Designing a minibinder for a streptococcal DeoR-family regulator

This site poses a problem of mixed chemistry. Nonpolar side chains on the target's helices and strands lie beside charged groups and exposed backbone, so a binder must cover greasy surface without stranding polar atoms. The target is a DeoR-family transcriptional regulator from Streptococcus, possibly a single domain of it, and the binder is an 82-residue helical protein. All structures and binding effects here are computed, not measured.

Target sequence: MIVKKAAEMIDYGDIIFIDAGTTTELLLEHLDHSKLTVVTNSIHHAAKLVDKNLQTLIIGGYVKNATDASVGQLAVSQLRQLNFDKAFIGMNGIDHSFLTTPDTEEAAIKKTVMDNAQRTYVLADDSKIGQTSFVKVERLEAVTIITNRSDSILLKEIKKKTKVIEV

Starting binder: MTKAEEDLEYYLDIIRKLMKQQGYSEEQFEELEKFLREEFDKRADEPDEDRKQFVYQGIASVNDPEALQAFVEEQSKKFSSN

A model of the two together, with the target as the first chain:
Amino acid sequence: MIVKKAAEMIDYGDIIFIDAGTTTELLLEHLDHSKLTVVTNSIHHAAKLVDKNLQTLIIGGYVKNATDASVGQLAVSQLRQLNFDKAFIGMNGIDHSFLTTPDTEEAAIKKTVMDNAQRTYVLADDSKIGQTSFVKVERLEAVTIITNRSDSILLKEIKKKTKVIEV
Amino acid sequence: MTKAEEDLEYYLDIIRKLMKQQGYSEEQFEELEKFLREEFDKRADEPDEDRKQFVYQGIASVNDPEALQAFVEEQSKKFSSN
């Protein structure tokens, strides 16, 4: 229950960023609508957030058809103007040193958000542990990883480098 | 209804909800809706992707009244009759 644990990290009155993706979409179902402000680059997330009566800010930019999420320099530029209490980011690969993802434009969004968030939570099941995708997004030490329990030797090494919450 | 027209209706619904959240009146939404539909129709010969990007810029513009005004002014300049 990765997304349920992620929701527990949210404090009253937080300004949070929620990444596009199917894992983060599940997180939306666990949000309390009191005083939370949510920033997202996902059109579909924004629609659901407004339906839940949550204060919502959508990031502009170039919309990728496959994900209905904005990317590109306009999106990055807007994100650079914002400070987040917490960010909830999906990731395609987590190896012994780096968080990685396959798309350079989506990587830029994730990196920019991480740079401007006080705390970043990476939401990834254990299938992502040991995978290395095309683009290095950031070093493990910059984030807290929320993942399911496993006996992975690599996960034990990752725990030496950063905080891992196992559910 | 074409795929682009279905996407327009979906995005207009999102715009309505965001405008309500930001404190715009129903009349302000209706004015923007009319503008977006007219401008969308003028772009009928453009690729669907470009038409989608136009409407998406409209969605993001409602975060701030000055951004909305700038968006409307910029799009009107592209078509001298507006």
């Amino acid at each position: 229950m990765i997304v349920k644990k992620a929701a527990e990290m949210i404090d009253y009155g937080d300004i949070i960023f929620i990444d596009a993706g199917t894992t983060t979409e599940l997180l939306l179902e666990h949000l309390d609508h009191s005083k939370l402000t949510v920033v997202t680059n996902s059109i579909h997330h924004a629609a659901k957030l407004v339906d839940k009566n949550l204060q919502t800010l959508i990031i502009g930019g170039y919309v990728k058809n496959a994900t209905d999420a904005s990317v590109g320099q306009l999106a990055v530029s807007q994100l650079r103007q914002l400070n987040f209490d917490k960010a909830f980011i999906g990731m395609n690969g987590i190896d012994h040193s780096f968080l990685t993802t396959p798309d350079t434009e989506e990587a830029a969004i994730k990196k920019t958000v991480m740079d401007n968030a006080q705390r970043t939570y990476v939401l990834a099941d254990d299938s992502k542990i040991g995978q290395t995708s095309f683009v290095k997004v950031e070093r493990l030490e910059a984030v807290t990883i929320i993942t399911n329990r496993s006996d992975s030797i690599l996960l034990k090494e990752i725990k030496k480098k950063t905080k891992v919450i196992e559910v | 209804m074409t795929k682009a027209e279905e996407d327009l209706e979906y995005y207009l619904d999102i715009i309505r909800k965001l405008m309500k959240q930001q404190g715009y009146s129903e009349e302000q939404f209706e004015e923007l809706e009319k503008f977006l539909r007219e401008e969308f129709d003028k772009r009928a010969d453009e690729p669907d992707e470009d038409r989608k990007q136009f409407v998406y810029q409209g969605i993001a513009s409602v975060n701030d009244p000055e951004a909305l005004q700038a968006f409307v002014e910029e799009q009107s300049k592209k078509f001298s009759s507006n």

Each mutant is made from and compared with the parent, the best design so far. Residues belong to the binder unless marked as the target's.

Mutant 1. Thr2 has no steady contact, Tyr10 in helix 1 rests on target His44, and Gln53 in helix 3 lies against target Tyr62 and Val63, hydrogen-bonding to the latter's backbone. What happens to binding with Thr2Ser/Tyr10Lys/Gln53Asn? Prediction: it is roughly unchanged, and the parent stays. Asn53 reproduces the glutamine's contacts, while Ser2 and Lys10 make no steady ones. A shorter amide seems adequate, and the tyrosine's contact dispensable here.

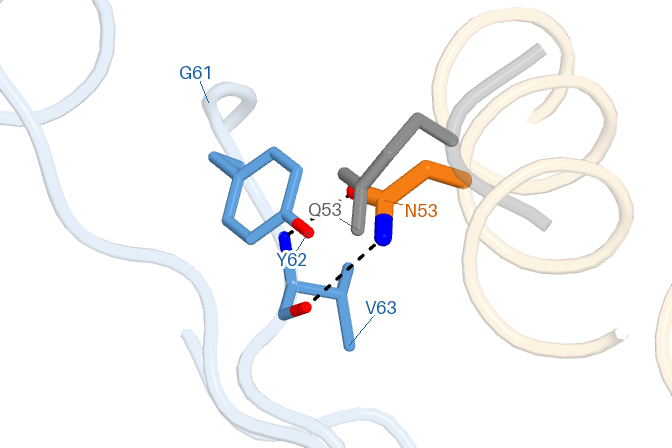
Gln53Asn beside target Gly61, Tyr62 and Val63, with the old side chain gray, the new one orange and target residues blue. These views use one predicted model apiece and draw its polar contacts as dashes; the discussion ignores those that don't recur across predictions.

Mutant 2. Gln53 meets target Tyr62 and Val63, while Asn63, in a loop, touches target Leu57 and bonds to the backbone of target Ile58. What consequence does Gln53Ile/Asn63Trp have? Prediction: binding becomes far weaker. No reliable bound arrangement emerges. Lost polarity at 53 or added bulk at 63 could be responsible.

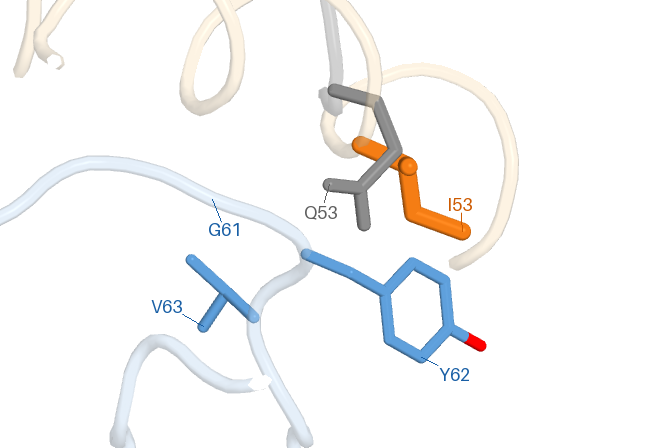
Gln53Ile near target Gly61, Tyr62 and Val63.

Mutant 3. Gln21 in helix 1 hydrogen-bonds to the backbone of target Leu54 and Thr56 and touches target Gln55. Glu49 in helix 3 bonds to target Tyr62. Does Gln21Met/Glu49Tyr make a better binder? Prediction: no, a worse one. Met21 leans on target Val50, Asn53 and Leu54 without hydrogen bonds. Tyr49 bonds to target Tyr62 and the Val63 backbone and touches target Asn65, so losing the glutamine's bonds is the likelier cost.

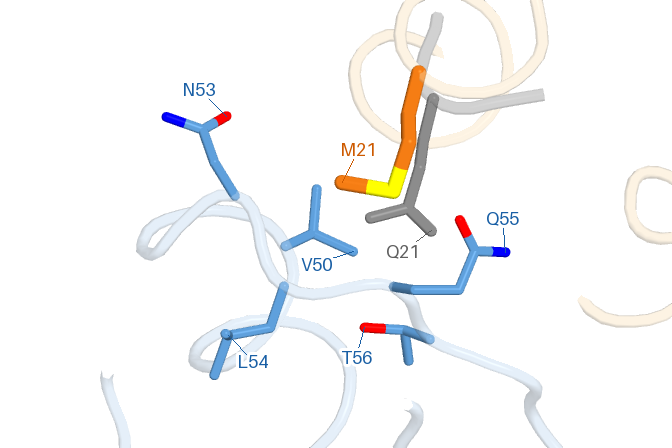
Gln21Met with target Val50, Asn53, Leu54, Gln55 and Thr56.

Mutant 4. Leu18 in helix 1 sits against target Val50. Should we expect Leu18Ile to boost binding? Prediction: no, expect a decline. Ile18 only grazes target Val50 and Ile58. It is just as nonpolar, but branching nearer the backbone probably spoils its reach.

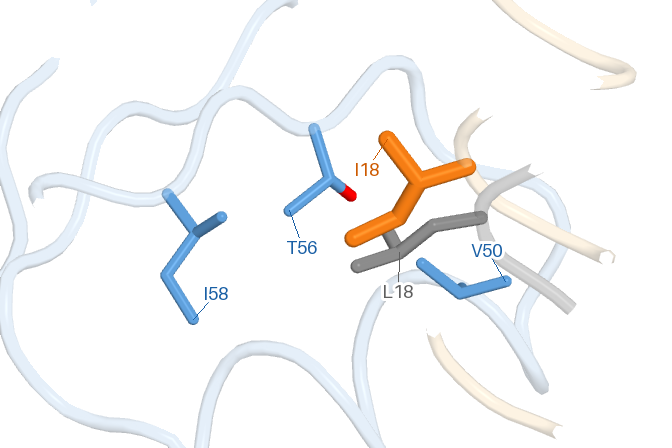
Leu18Ile with target Val50, Thr56 and Ile58.

Mutant 5. Gln22 in helix 1 brushes target Gln55 and Thr56, and Glu49 bonds to target Tyr62. How does Gln22His/Glu49Asp compare with the parent in affinity? Prediction: it outperforms the parent and takes its place. His22 hydrogen-bonds to the backbone of target Thr56, and Asp49 switches to target Asn65. Tying down more of the exposed strand plausibly helps, though either replacement could supply the gain.

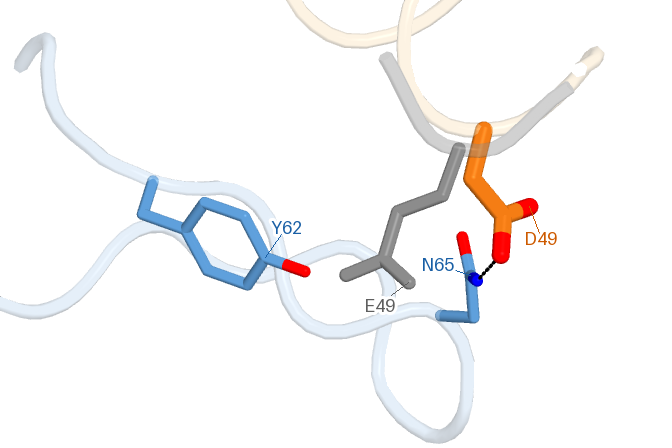
Glu49Asp with target Tyr62 and Asn65.

Mutant 6. Gln53 still lies against target Tyr62 and Val63, with its bond to the latter's backbone. Does Gln53Arg show enhanced affinity? Prediction: no, greatly diminished. The model finds no convincing complex, leaving no contacts to explain why. The long, charged side chain may be hard to accommodate in this parent.

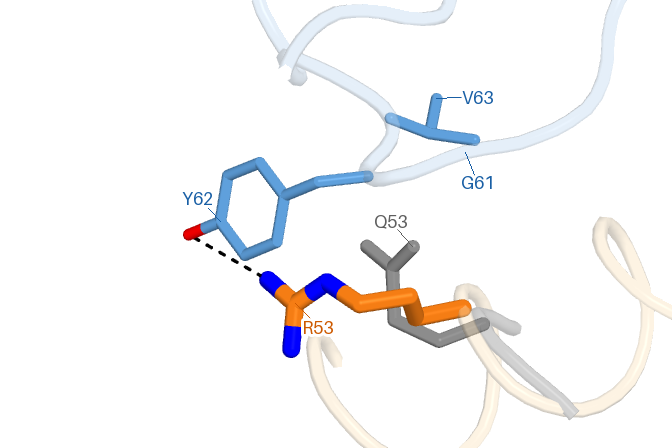
Gln53Arg near target Gly61, Tyr62 and Val63.

Mutant 7. Glu31 in helix 2 makes no steady contact, Ile59 in helix 3 touches target Ile58, and Asn63 meets target Leu57 and the Ile58 backbone. What happens with Glu31Ala/Ile59Phe/Asn63Ser? Prediction: binding improves greatly, and this becomes the parent. Phe59 spreads across target Ile43, Ala46, Ala47 and Ile58. Ser63 keeps the backbone bond and nestles against target Leu57 and Ile58, while Ala31 stays uninvolved. Tyr11 gains target Ala47 and a bond to target His44, although Asp13 nears the like-charged target Asp51, and Gln21, Asp49 and Gln53 lose contacts. Fuller coverage of the nonpolar patch is a likely reason, but no replacement is tested alone.

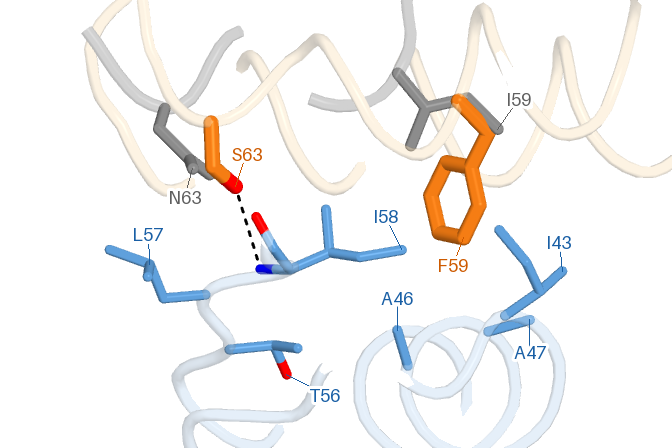
Asn63Ser and Ile59Phe with target Ile43, Ala46, Ala47, Thr56, Leu57 and Ile58.

Mutant 8. In helix 3, Tyr56 covers target Ile43, His44, Val63 and Asp68, and Gln57 touches target Val63. What does Tyr56Gln/Gln57Ile do to binding? Prediction: it becomes much weaker. The binder has no dependable placement. Glutamine probably cannot replace the ring's broad surface, though Ile57 may contribute too.

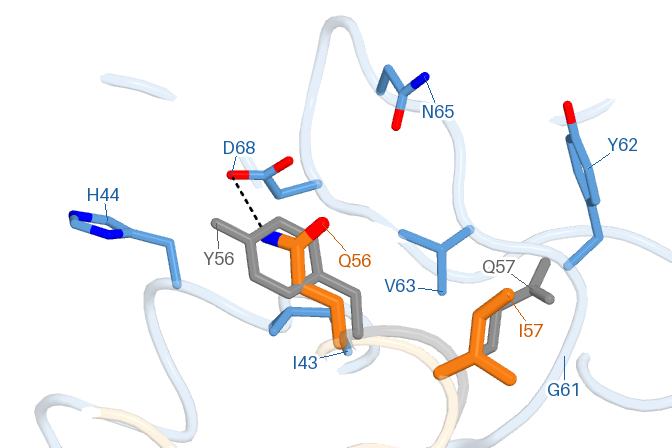
Tyr56Gln and Gln57Ile near target Ile43, His44, Val63 and Asp68.

Mutant 9. Gln53 touches target Val63 and bonds to its backbone, Ala60 in helix 3 shares a backbone-to-backbone hydrogen bond with target Gly60, and loop residue Asp64 skims target Gln78. Does Gln53Val/Ala60Tyr/Asp64Ala make a better binder? Prediction: no, a far worse one. No trustworthy complex forms in the model. Where backbones approach so closely, tyrosine may not fit, and valine also removes a polar side chain.

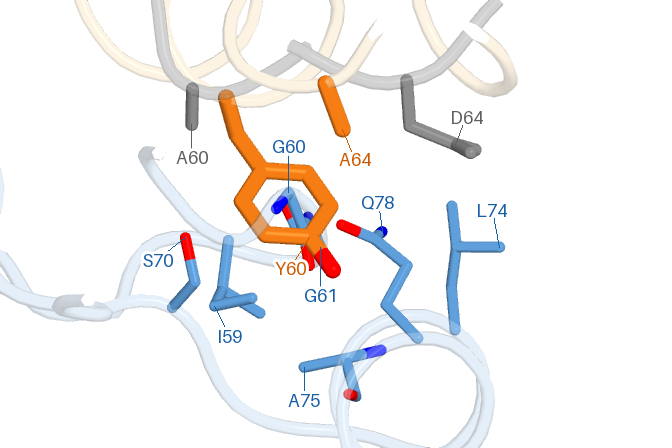
Ala60Tyr and Asp64Ala, overlaid on the parent's pose, near target Ile59, Gly60, Gly61 and Gln78.

Mutant 10. Leu18 rests on target Val50 and Thr56, Tyr56 covers target Ile43, His44, Val63 and Asp68, and Asp64 skims target Gln78. Should Leu18Thr/Tyr56Ala/Asp64His boost binding? Prediction: no, expect a steep decline. Thr18 and Ala56 make only glancing contacts, and His64 no steady one. Tyr11 and Gln21 lose hydrogen bonds, despite gains at His22 and Ser63. Shrinking two packing residues probably hollows out the interface.

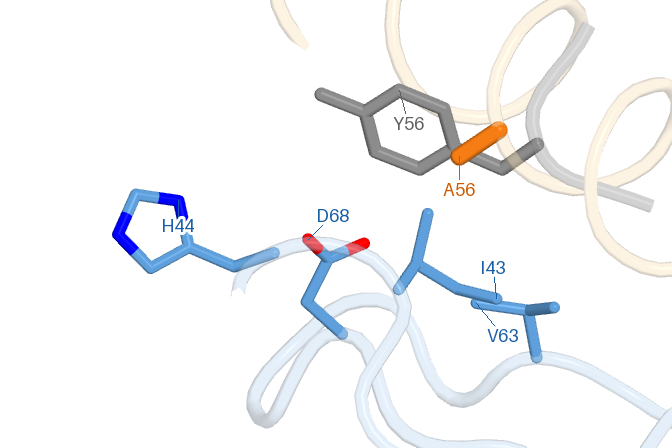
Tyr56Ala with target Ile43, His44, Val63 and Asp68.

Mutant 11. Ser63 fits against target Leu57 and Ile58 and bonds to the latter's backbone. How does Ser63Tyr compare in affinity? Prediction: it falls far short of the parent. Tyr63 retains only target Leu57, and the binder shifts. Gln21, Asp49 and Gln53 recover contacts, but Tyr10 and Tyr11 leave target Ala47, and Tyr11 loses its bond to target His44. The ring appears too large, which also fits the earlier result with tryptophan.

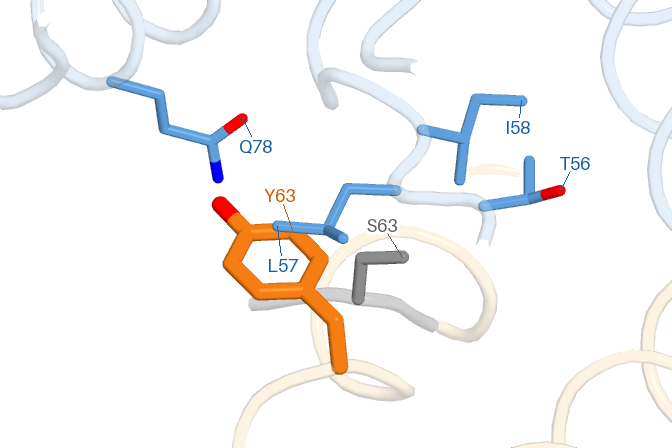
Ser63Tyr with target Thr56, Leu57, Ile58 and Gln78.

Mutant 12. Tyr10 now lies on target Ala47, while Ser61 in helix 3 has no steady partner. Does Tyr10Pro/Ser61Glu show enhanced affinity? Prediction: no, sharply diminished. The docking is left uncertain. Since lysine was tolerated at 10 earlier, proline's disruption of the helix seems likelier than a need for tyrosine, though Glu61 cannot be excluded.

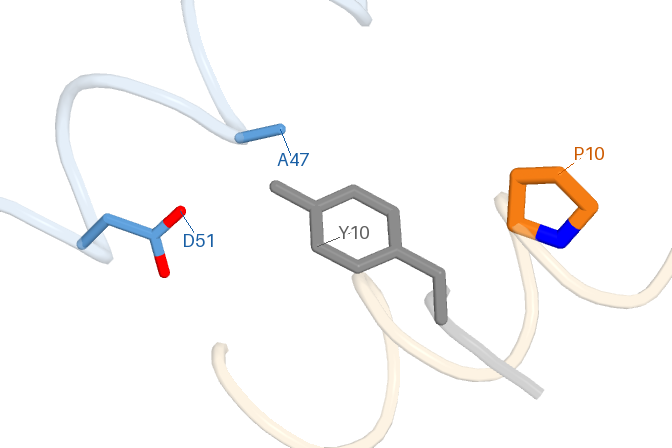
Tyr10Pro near target Ala47 and Asp51.

Mutant 13. In the present parent, Gln53 contacts only target Val63, including its backbone bond. What happens if we go with Gln53Arg? Prediction: binding improves, giving a new parent. Arg53 keeps that bond, lies along target Tyr62, and hydrogen-bonds to target Tyr62 and Asn65. Gln57 also gains target Tyr62. The same replacement fares badly in mutant 6, so Glu31Ala/Ile59Phe/Asn63Ser has presumably settled the binder into a position where arginine's reach is useful.

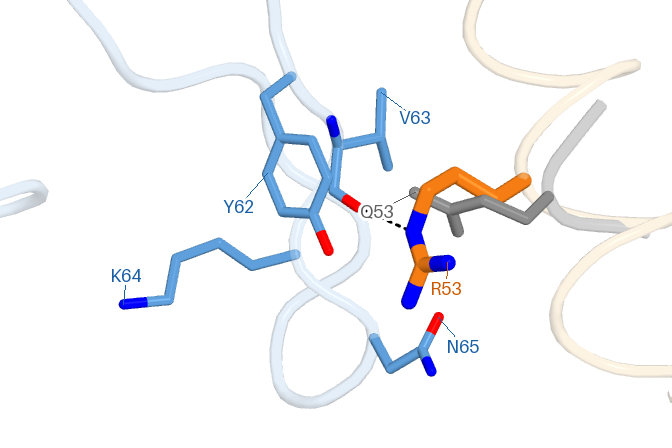
Gln53Arg with target Tyr62, Val63, Lys64 and Asn65.

Mutant 14. Gln21 bonds to the backbone of target Leu54 and Thr56 and touches target Gln55. Ala60 meets target Ile58 and the Gly60 backbone. What consequence does Gln21Leu/Ala60Asp have? Prediction: binding becomes far weaker. No credible binding mode is found. Leucine cannot make the amide's bonds, and aspartate would put charge into a tight spot, so either may be to blame.

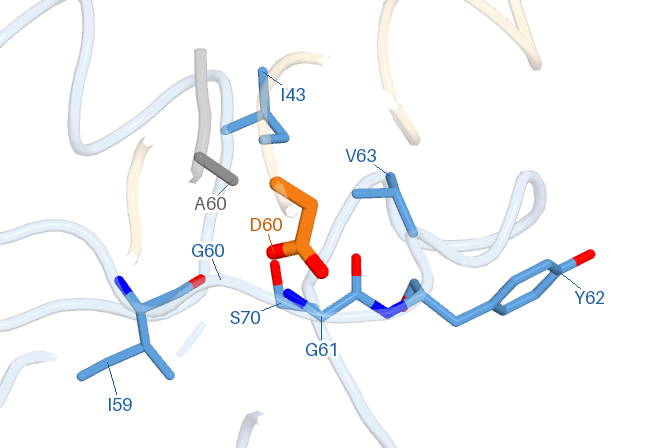
Ala60Asp, overlaid on the parent's pose, near target Ile43, Ile59, Gly60 and Gly61.

Mutant 15. Arg53 bonds to target Tyr62, Asn65 and the Val63 backbone. Gln57 touches target Tyr62 and Val63 and bonds to the same backbone, while Ala67 in helix 4 brushes target Leu74 and Gln78. Does Arg53Phe/Gln57Glu/Ala67Asp make a better binder? Prediction: no, a much worse one. The model cannot place it with confidence. Phenylalanine lacks arginine's hydrogen-bond donors, and the two new acids may add a cost of burying charge.

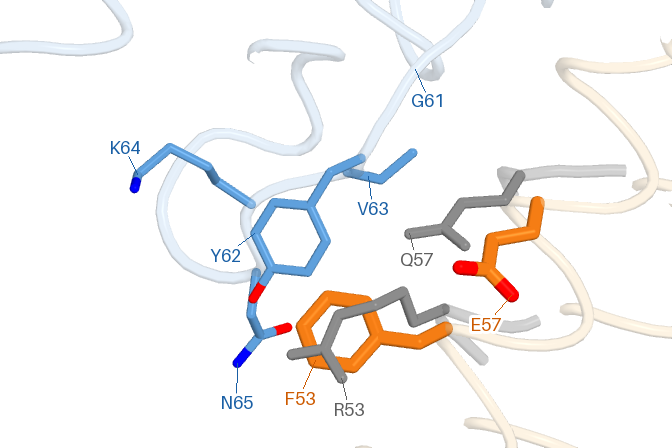
Arg53Phe and Gln57Glu near target Tyr62, Val63 and Asn65.

Mutant 16. Phe59 presses on target Ile43, Ala46 and Ile58. Should we expect Phe59Gly to boost binding? Prediction: no, expect a large drop. No well-defined complex remains. This lone replacement shows that the position matters, probably because glycine both uncovers the nonpolar patch and loosens helix 3.

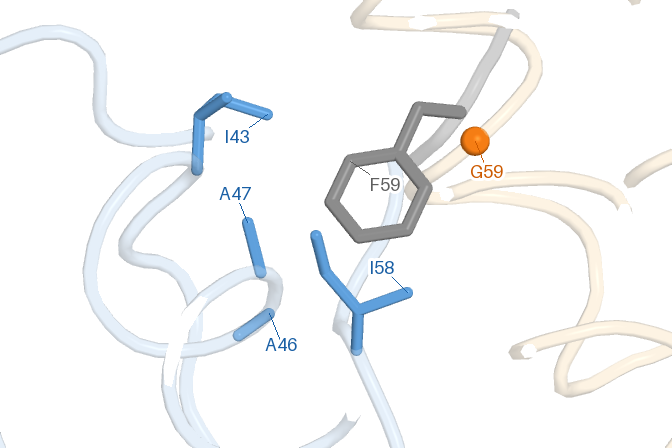
Phe59Gly, overlaid on the parent's pose, with target Ile43, Ala46, Ala47 and Ile58.

Mutant 17. Asp64 skims target Gln78, and Ala67 just reaches target Leu74 and Gln78. How does Asp64Asn/Ala67Val compare in affinity? Prediction: it outperforms the parent and is carried forward. Val67 sits firmly against both target residues, Asn64 remains marginal, and Gln57 loses target Tyr62. The added nonpolar bulk probably fills a gap, although removing the charge at 64 may also help.

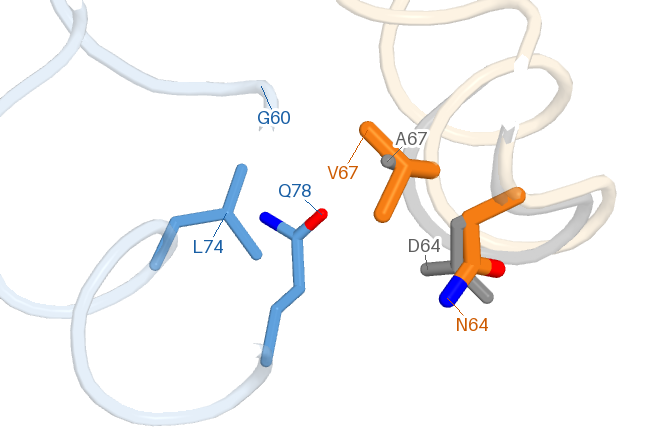
Ala67Val and Asp64Asn with target Gly60, Leu74 and Gln78.

Mutant 18. Lys17 in helix 1 rests on target Val50 and forms a salt bridge with target Asp51. Tyr56 covers target Ile43, His44, Val63 and Asp68. Does Lys17Gly/Tyr56Phe show enhanced affinity? Prediction: no, greatly diminished. Gly17 loses the salt bridge and scarcely reaches target Val50, while Phe56 keeps all but target His44. Tyr11 leaves target Ile43 and Ala47, and His22 moves its backbone bond from target Thr56 to Ile58. Glycine may unsettle helix 1, but the missing hydroxyl's share is unresolved.

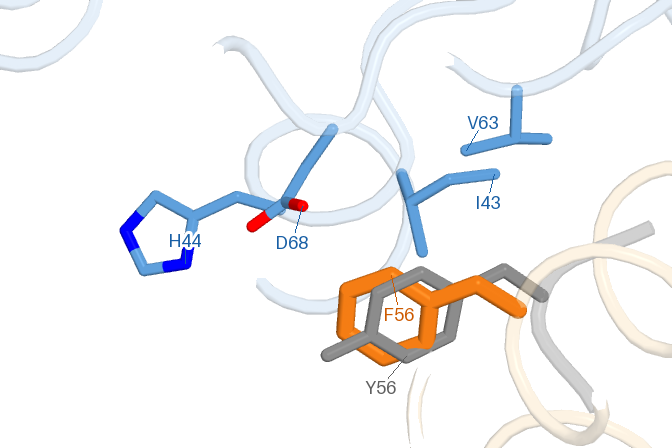
Tyr56Phe with target Ile43, His44, Val63 and Asp68.

The best design overall is mutant 17, predicted to bind far better than the start. It carries Gln22His/Glu31Ala/Glu49Asp/Gln53Arg/Ile59Phe/Asn63Ser/Asp64Asn/Ala67Val.

Final binder: MTKAEEDLEYYLDIIRKLMKQHGYSEEQFEALEKFLREEFDKRADEPDDDRKRFVYQGFASVSNPEVLQAFVEEQSKKFSSN

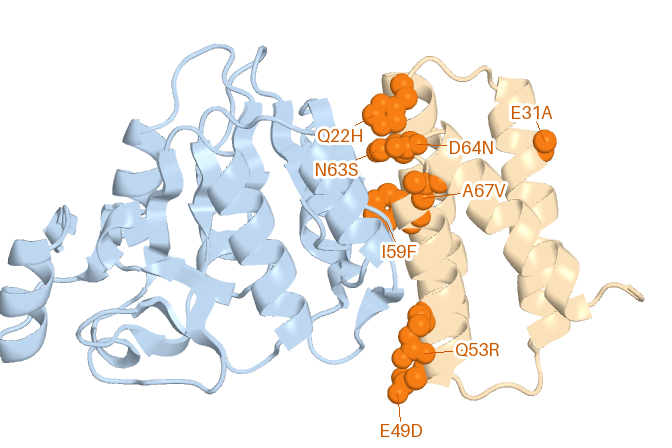
The whole final complex, with the target pale blue, the binder pale orange and side chains that differ from the start as orange spheres.

For this target, the predictions favor a well-filled nonpolar center. Phe59 and Tyr56 lay aromatic rings around target Ile43, while Tyr11, Ile14 and Leu18 cover the target helix from Ile43 to Val50. Val67 extends the packing to target Leu74. Small residues, Ala60 and Ser63, suit the close approach to the target backbone at Gly60 and Ile58.

Around that center, the predictions favor polar partners: Gln21 and His22 for the backbone of target Leu54 and Thr56, Lys17 for target Asp51, and Gln57 and Arg53 for the target stretch from Tyr62 to Asn65. Arginine helps only in the parent that already has Ala31, Phe59 and Ser63.

They disfavor large rings at 63, beta-branching at 18 and stripping the side chain from 59. On the weaker evidence of combined replacements, they also disfavor nonpolar side chains at 21 and 53, small or nonaromatic ones at 56, bulk or charge at 60, and proline or glycine within helix 1.